# Fitting a helical minibinder to a DUF4440 protein

A mixed surface poses a chemical dilemma: covering its nonpolar groups can repay a binder, while covering its charges costs them their water. The site studied here, on a DUF4440 domain-containing protein from Rhodospirillales, combined aromatic, aliphatic and charged side chains across helices, strands and loops. A 93-residue minibinder met it with two helices.

All structures and binding effects described here came from prediction, not from laboratory measurement.

Target sequence: MNERLADLAIRECVGLHEFFLAWLRPHNGTKLDPARFDRAFDPGFRLVGPDGGVRDRAAIVGWLHDLKEGRGADFRMEVSDFRAVWQEGDAILLEYVETQYLQGKTTQRQSTALLKRASDAPAGMVWVHLQETWLQAAE

Starting binder: MTKKEKLEAQIAKVLKKIHKLHNIYTQKTHANRDKYGAKMKKSKAKYGNYKEKEAKIRRGFKKDGLKIFNKGEAAAAPYHAEKAALDKQLAAV

The two are predicted to dock like this:
């Protein structure tokens, strides 16, 4: 299989955020398997959020488990504007925009993610690092 | 009630508190963005693109945003710990 690393990384990003959307909204009896995000992160993963707070892998996975169905049915999340900035071997630096509608507000953040190929990961890629910055222009 | 049912009820109560705290701190984060967005608009209207005033506003935005994050994490931490302990107990049933 010689699928481009950028295509795999974008698919992982889209797929994981689709899973987060379903996970954080009411499940209405549907069984969702948290292994999808439990297996998505490298052991050294760090997320630097848009306010500068840091969560390591254990913190973000624990947070996701504890936020199961924690947002309302009107919560929306999408990712867009992908750019493969750099790649080397099995690693890629991917930029994208995440747009959320949450509690009556639309917000956007510019995200920069380091992902690497991992054959045992749900979509063949694991997240190594994520940095987020608030976009201020449009509300 | 069975032991399993009691644990599940306890977990549900703790999650409700965690979700409420999450909503409170999300509202605070949104308010902080609105506050500093308004400050930036006022600065641009009064001074134009005066970089030193804009930098001060951005520093305030970052400082207050991180403070809200840290307070939210601190407020939720004991409930996350309680949830983790209950999960362990439930898994042993």
């Amino acid at each position: 299989m010689n699928e481009r690393l950028a295509d795999l990384a974008i698919r992982e990003c889209v797929g994981l955020h689709e899973f987060f959307l379903a996970w954080l909204r009411p499940h209405n009896g549907t069984k969702l398997d948290p292994a999808r995000f439990d297996r998505a992160f490298d052991p050294g993963f760090r997320l630097v959020g848009p306010d500068g707070g840091v969560r390591d892998r254990a913190a973000i996975v624990g947070w996701l488990h504890d936020l199961k169905e924690g947002r309302g049915a009107d919560f929306r999340m999408e990712v867009s504007d992908f750019r493969a900035v750099w790649q080397e071997g099995d690693a890629i630096l991917l930029e994208y925009v995440e747009t959320q509608y949450l509690q009556g507000k639309t917000t956007q953040r510019q995200s920069t993610a380091l992902l690497k190929r991992a054959s045992d990961a749900p979509a063949g890629m694991v997240w190594v690092h994520l940095q987020e910055t608030w976009l201020q222009a449009a509300e | 009630m069975t032991k399993k049912e009691k644990l599940e009820a306890q977990i549900a109560k703790v999650l409700k508190k965690i979700h409420k705290l999450h909503n409170i701190y999300t509202q605070k984060t949104h308010a902080n963005r609105d506050k500093y967005g308004a400050k930036m608009k006022k600065s641009k209207a009064k001074y134009g693109n005066y970089k030193e005033k804009e930098a001060k506003i951005r520093r305030g935005f970052k400082k207050d945003g991180l403070k809200i994050f840290n307070k939210g994490e601190a407020a939720a931490a004991p409930y996350h710990a309680e949830k983790a302990a209950l999960d362990k107990q439930l898994a042993a049933v």

Each variant was made from, and compared with, the reference: the best design up to that point. Edited positions always belong to the binder.

## Gly65→Lys

Gly65, in the second helix, grazed the target's loop residue Asp51. Given Gly65→Lys, the variant was expected to bind far less well than the reference. No reliable bound arrangement emerged. Despite the nearby opposite charge, there may have been too little room for a long side chain.

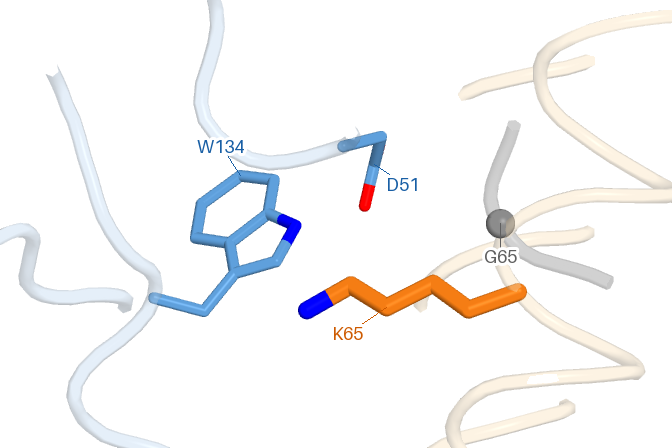
Gly65→Lys near target Asp51 and Trp134, with the old residue gray, the new one orange and target residues blue. In every panel, a dashed line is a polar contact in that particular model; some don't hold up in repeat predictions, and the text doesn't count them.

## Leu66→Gln

The neighboring Leu66 rested on Gly52 in a target strand. Leu66→Gln was judged a large loss for predicted binding. The binder again found no convincing placement, perhaps because an amide shed water here without finding hydrogen-bond partners.

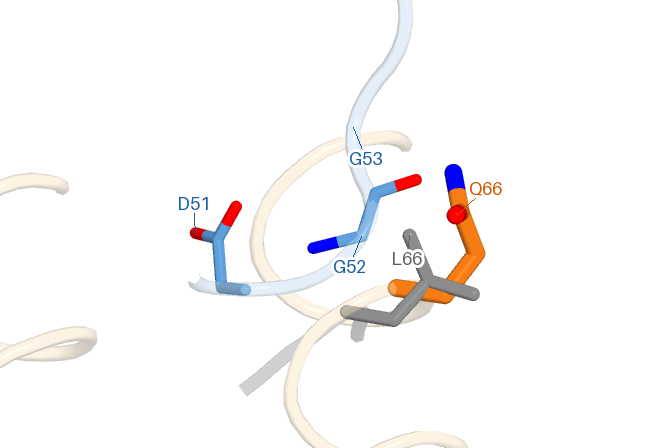
Leu66→Gln beside target Asp51, Gly52 and Gly53.

## Leu66→Pro

The same leucine, lying against target Gly52, next became proline. With Leu66→Pro present, modelled binding appeared greatly diminished. Proline only skimmed target Asp51 and Gly52, and the first helix lost contacts with target Gln103 and Thr107. Lacking a backbone NH, proline probably distorted the second helix and shifted the binder.

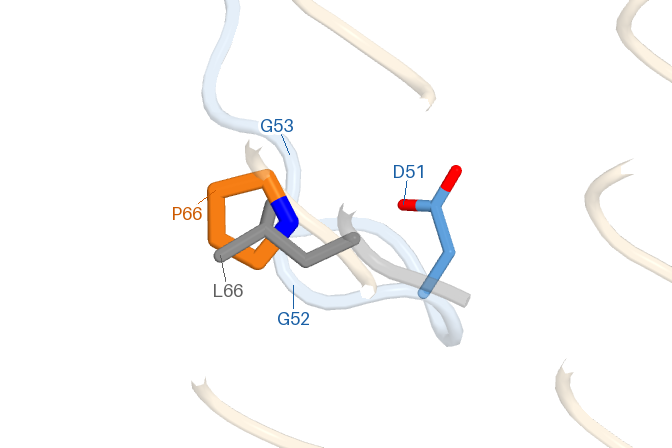
Leu66→Pro beside target Asp51, Gly52 and Gly53.

## His22→Trp

His22, in the first helix, touched target Trp63 and Leu67 and hydrogen-bonded to Arg71. His22→Trp seemed to help binding in the prediction, and the variant became the reference. The indole gave up that bond but contacted all three residues, plus target Leu24 and Gly70, while binder Thr26 now bonded to Arg71. A larger, less polar ring apparently suited this hydrophobic patch.

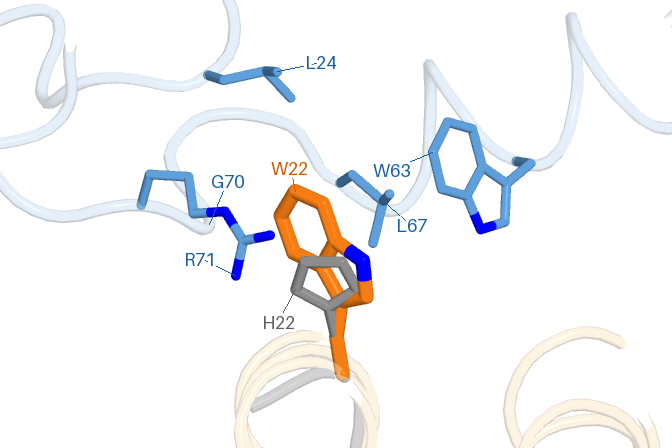
His22→Trp among target Leu24, Trp63, Leu67, Gly70 and Arg71.

## Ile18→Phe/Gly37→Arg

In the first helix, Ile18 leaned on target Asp66, while Gly37 had no lasting partner. Given both edits, the variant was expected to fall far short of the reference. Phe18 added target Leu67 and Arg37 reached Gln136, but the binder's His19, His30 and Arg33 each lost a contact. The added bulk may have displaced the helix, though neither edit could be singled out.

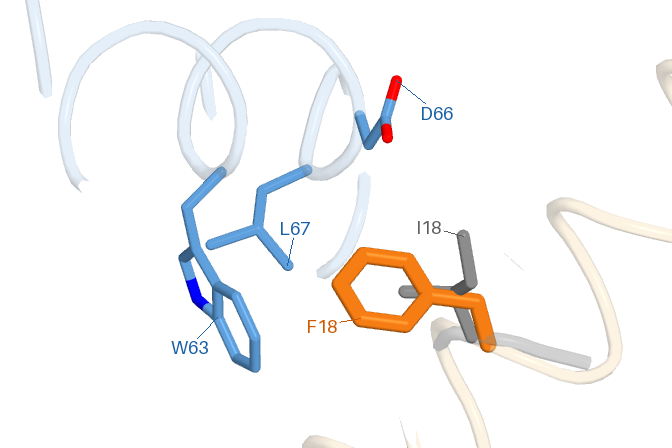
Ile18→Phe near target Trp63, Asp66 and Leu67.

## Phe61→Ile

Phe61, in the second helix, lay against Trp134 on a target strand. Phe61→Ile counted as a loss for computed binding. Isoleucine kept no stable target contact, suggesting that a shorter, branched side chain could not replace the meeting of two aromatic rings.

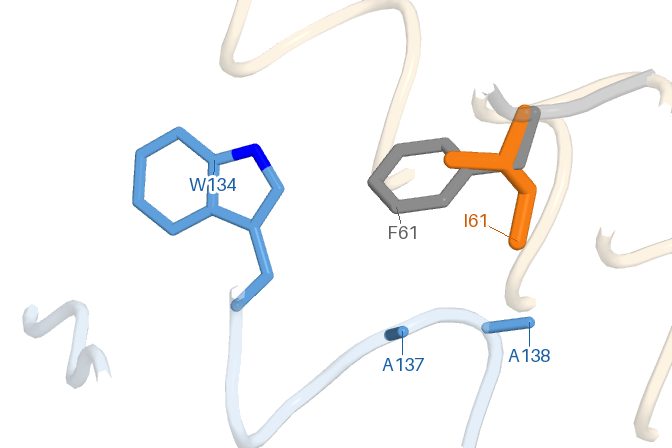
Phe61→Ile near target Trp134, Ala137 and Ala138.

## Lys62→Arg

Lys62, in the second helix, brushed target Asp51. In the presence of Lys62→Arg, predicted binding appeared essentially unaffected, and the reference stayed. Arginine was just as peripheral, as might be expected when the charge is preserved. New contacts from binder Glu73 and Ala76 to target Trp63 brought no evident benefit.

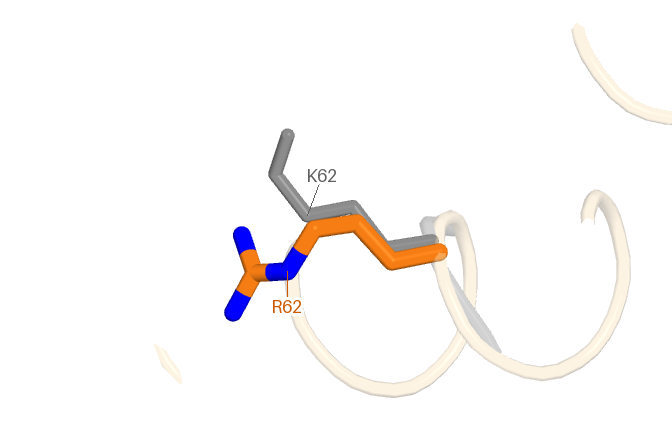
Lys62→Arg, with no target residue near enough to be drawn.

## Trp22→Tyr/Glu73→Lys

Trp22 covered the patch around target Leu67, and Glu73, in the second helix, formed a salt bridge with target Arg55. Together, the edits seemed to hurt modelled binding severely. Tyr22 retained only target Trp63 and Leu67, while Lys73 just reached Val54. Reduced coverage, a poorly placed hydroxyl or a positive charge near Arg55 could each have contributed.

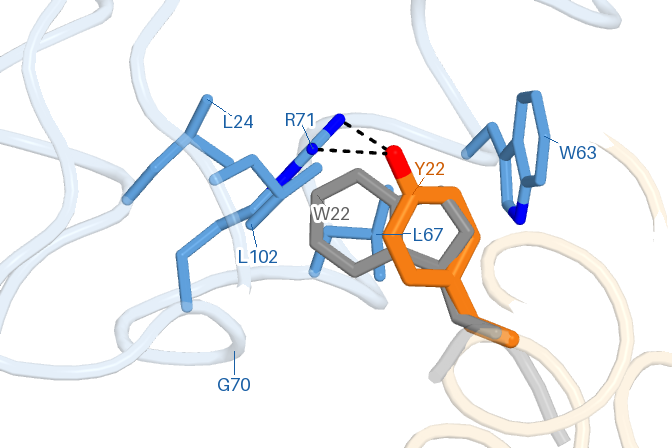
Trp22→Tyr among target Leu24, Trp63, Leu67, Gly70, Arg71 and Leu102.

## Gly72→Tyr/Ala76→Tyr

Gly72 and Ala76, a turn apart in the second helix, had no persistent target contacts. Given the two tyrosines, the variant was expected to surpass the reference, and it took over that role. Tyr72 hydrogen-bonded to target Trp63; Tyr76 lay against Trp63 and Asp66 and hydrogen-bonded to the latter. The pair probably filled vacant space while satisfying polar groups, although their separate contributions remained unknown.

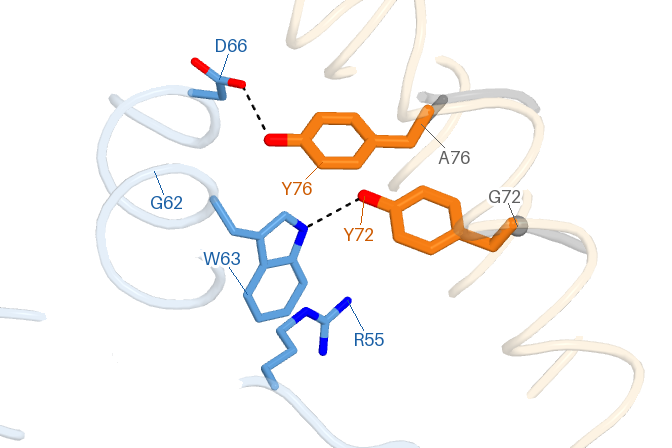
Gly72→Tyr/Ala76→Tyr facing target Arg55, Gly62, Trp63 and Asp66.

## Trp22→Phe/His30→Glu

Trp22 still occupied its hydrophobic patch, and His30, farther along the first helix, touched target Lys105. The pair proved neutral for predicted binding and was not retained. Phe22 contacted target Trp63, Leu67 and Arg71 but missed Leu24 and Gly70, while Glu30 formed a salt bridge with Lys105. Either both edits mattered little or their effects cancelled.

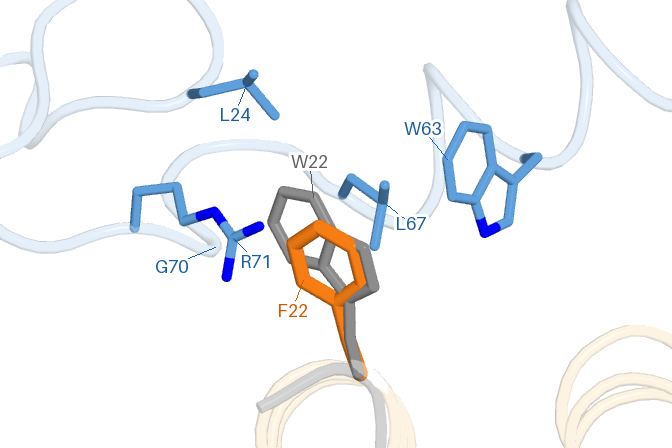
Trp22→Phe among target Leu24, Trp63, Leu67, Gly70 and Arg71.

## Glu73→Trp

Glu73 remained paired with target Arg55. In the presence of Glu73→Trp, computed binding appeared enhanced, making this the new reference. The indole lay against both Arg55 and Trp63 of the target. Aromatic faces can interact favorably with arginine, and this broader contact plausibly outweighed a salt bridge that had to compete with water.

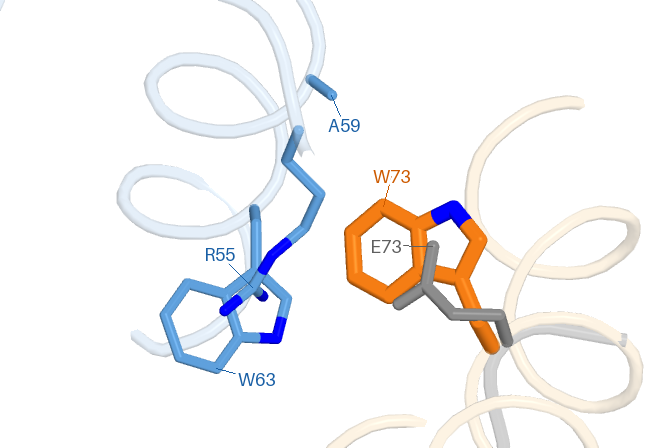
Glu73→Trp beside target Arg55, Ala59 and Trp63.

## Met40→Leu

Met40, in the first helix, made glancing contact with target Ala138. Met40→Leu seemed neutral in the prediction and was set aside. Leucine brushed target Gln136 instead, and binder Arg58 gained a hydrogen bond to that residue. Exchanging similar nonpolar side chains at the rim probably changed little buried surface.

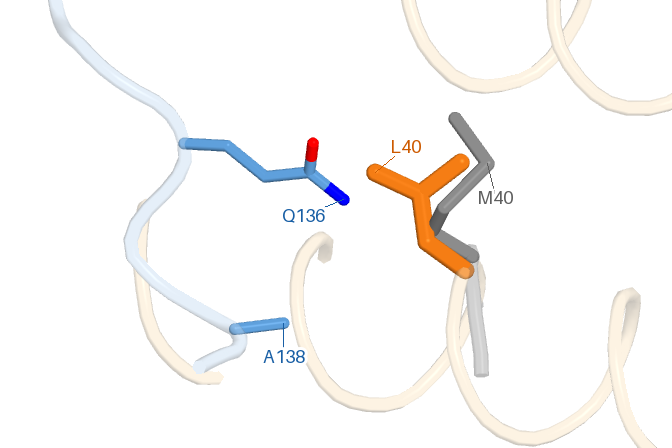
Met40→Leu near target Gln136 and Ala138.

## Arg33→Met

Arg33, in the first helix, lay across target Thr107 and Trp134. Given Arg33→Met, the variant was expected to roughly equal the reference, which stood. Methionine kept both contacts and added target Lys105, suggesting that a long, flexible side chain mattered more here than charge.

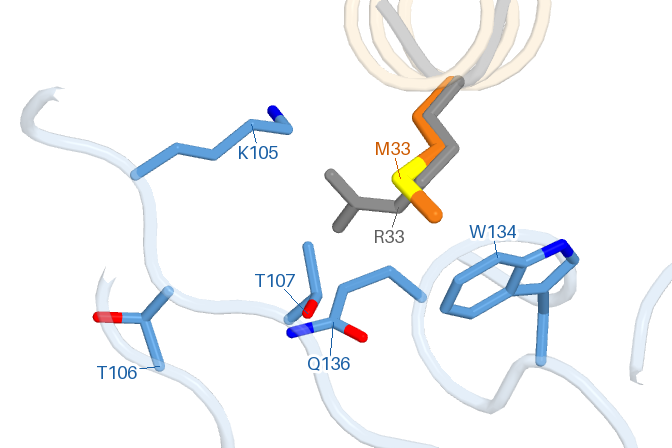
Arg33→Met against target Lys105, Thr106, Thr107, Trp134 and Gln136.

## Lys41→Ile/Leu66→Ala

Lys41, in the first helix, had no regular target partner, whereas Leu66 touched target Gly52. The combination made little difference to modelled binding and was not adopted. Ile41 stayed clear of the target, and Ala66 merely grazed Asp51. Leucine's bulk thus looked dispensable, implying that glutamine and proline had introduced problems of their own.

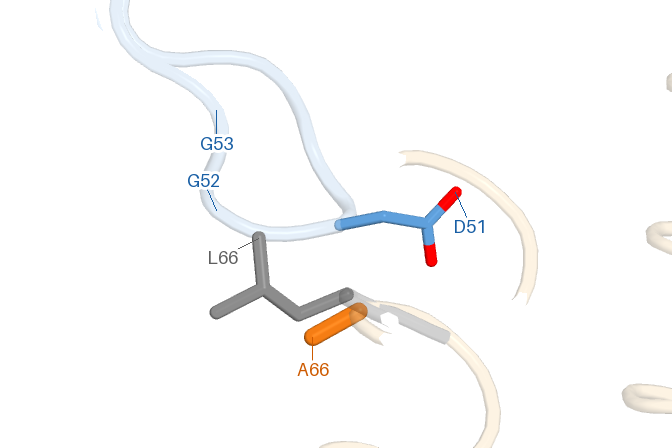
Leu66→Ala beside target Asp51, Gly52 and Gly53.

## Phe69→Val/Tyr72→Trp

In the second helix, Phe69 covered target Gly53 and Arg55, and Tyr72 hydrogen-bonded to target Trp63. With both edits present, predicted binding appeared diminished. Val69 touched target Asp51 instead, and Trp72 scarcely met Trp63. Losing the ring over the strand, the hydroxyl's bond, or both could explain the decline.

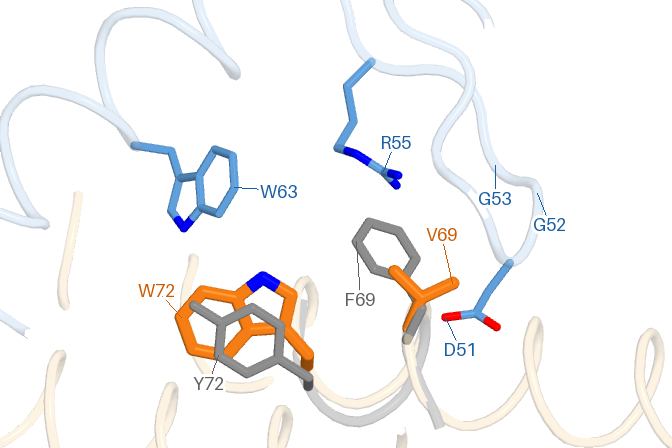
Phe69→Val/Tyr72→Trp near target Asp51, Gly52, Gly53, Arg55 and Trp63.

## Gly65→Tyr

Gly65 still sat at the fringe of target Asp51. Gly65→Tyr seemed to hurt binding in the prediction. Tyrosine contacted target Asp51 and Trp134 and hydrogen-bonded to the latter, yet binder Leu66 lost touch with target Gly52. As with lysine, a large side chain may have crowded this close approach.

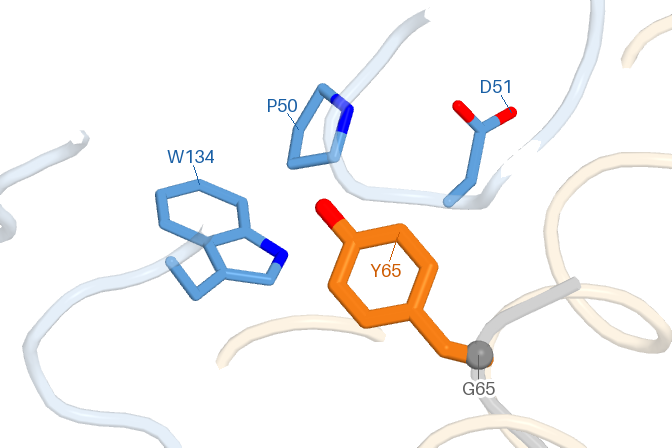
Gly65→Tyr near target Pro50, Asp51 and Trp134.

## What the target asked of a binder

The best design carried His22→Trp/Gly72→Tyr/Glu73→Trp/Ala76→Tyr. It was predicted to bind far better than the starting design, with a confidently modelled interface.

Its sequence: MTKKEKLEAQIAKVLKKIHKLWNIYTQKTHANRDKYGAKMKKSKAKYGNYKEKEAKIRRGFKKDGLKIFNKYWAAYAPYHAEKAALDKQLAAV

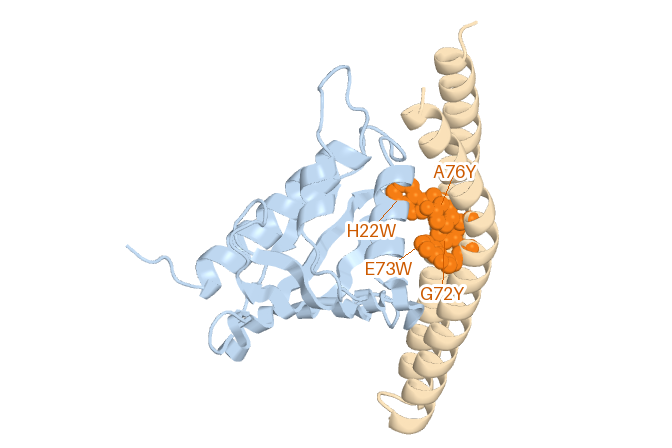
The whole final complex, with the target pale blue, the binder pale orange and side chains changed from the start as orange spheres.

The predictions favored aromatic side chains gathered around target Trp63. On the binder, that meant tryptophan at 22 reaching toward target Leu24 and Leu67, tryptophan at 73 spanning Arg55 and Trp63, and tyrosines at 72 and 76 supplying hydrogen bonds. They also favored keeping Phe61 against target Trp134 and, less certainly, Phe69 over Gly53 and Arg55.

Polar contacts completed the modelled interface, though most went untested: binder His19, His80 and Lys83 engaged target Asp66, Thr26 engaged Arg71, and Asp34 engaged Lys105. Binder positions 33, 40 and 62 tolerated side chains of similar size.

The predictions argued against bulk in place of Gly65, glutamine or proline at 66, and isoleucine at 61. They also disfavored, as pairs, Ile18→Phe/Gly37→Arg, Trp22→Tyr/Glu73→Lys and Phe69→Val/Tyr72→Trp. Extra contacts alone were not enough: the favored additions appeared to fill open space while leaving the binder well seated.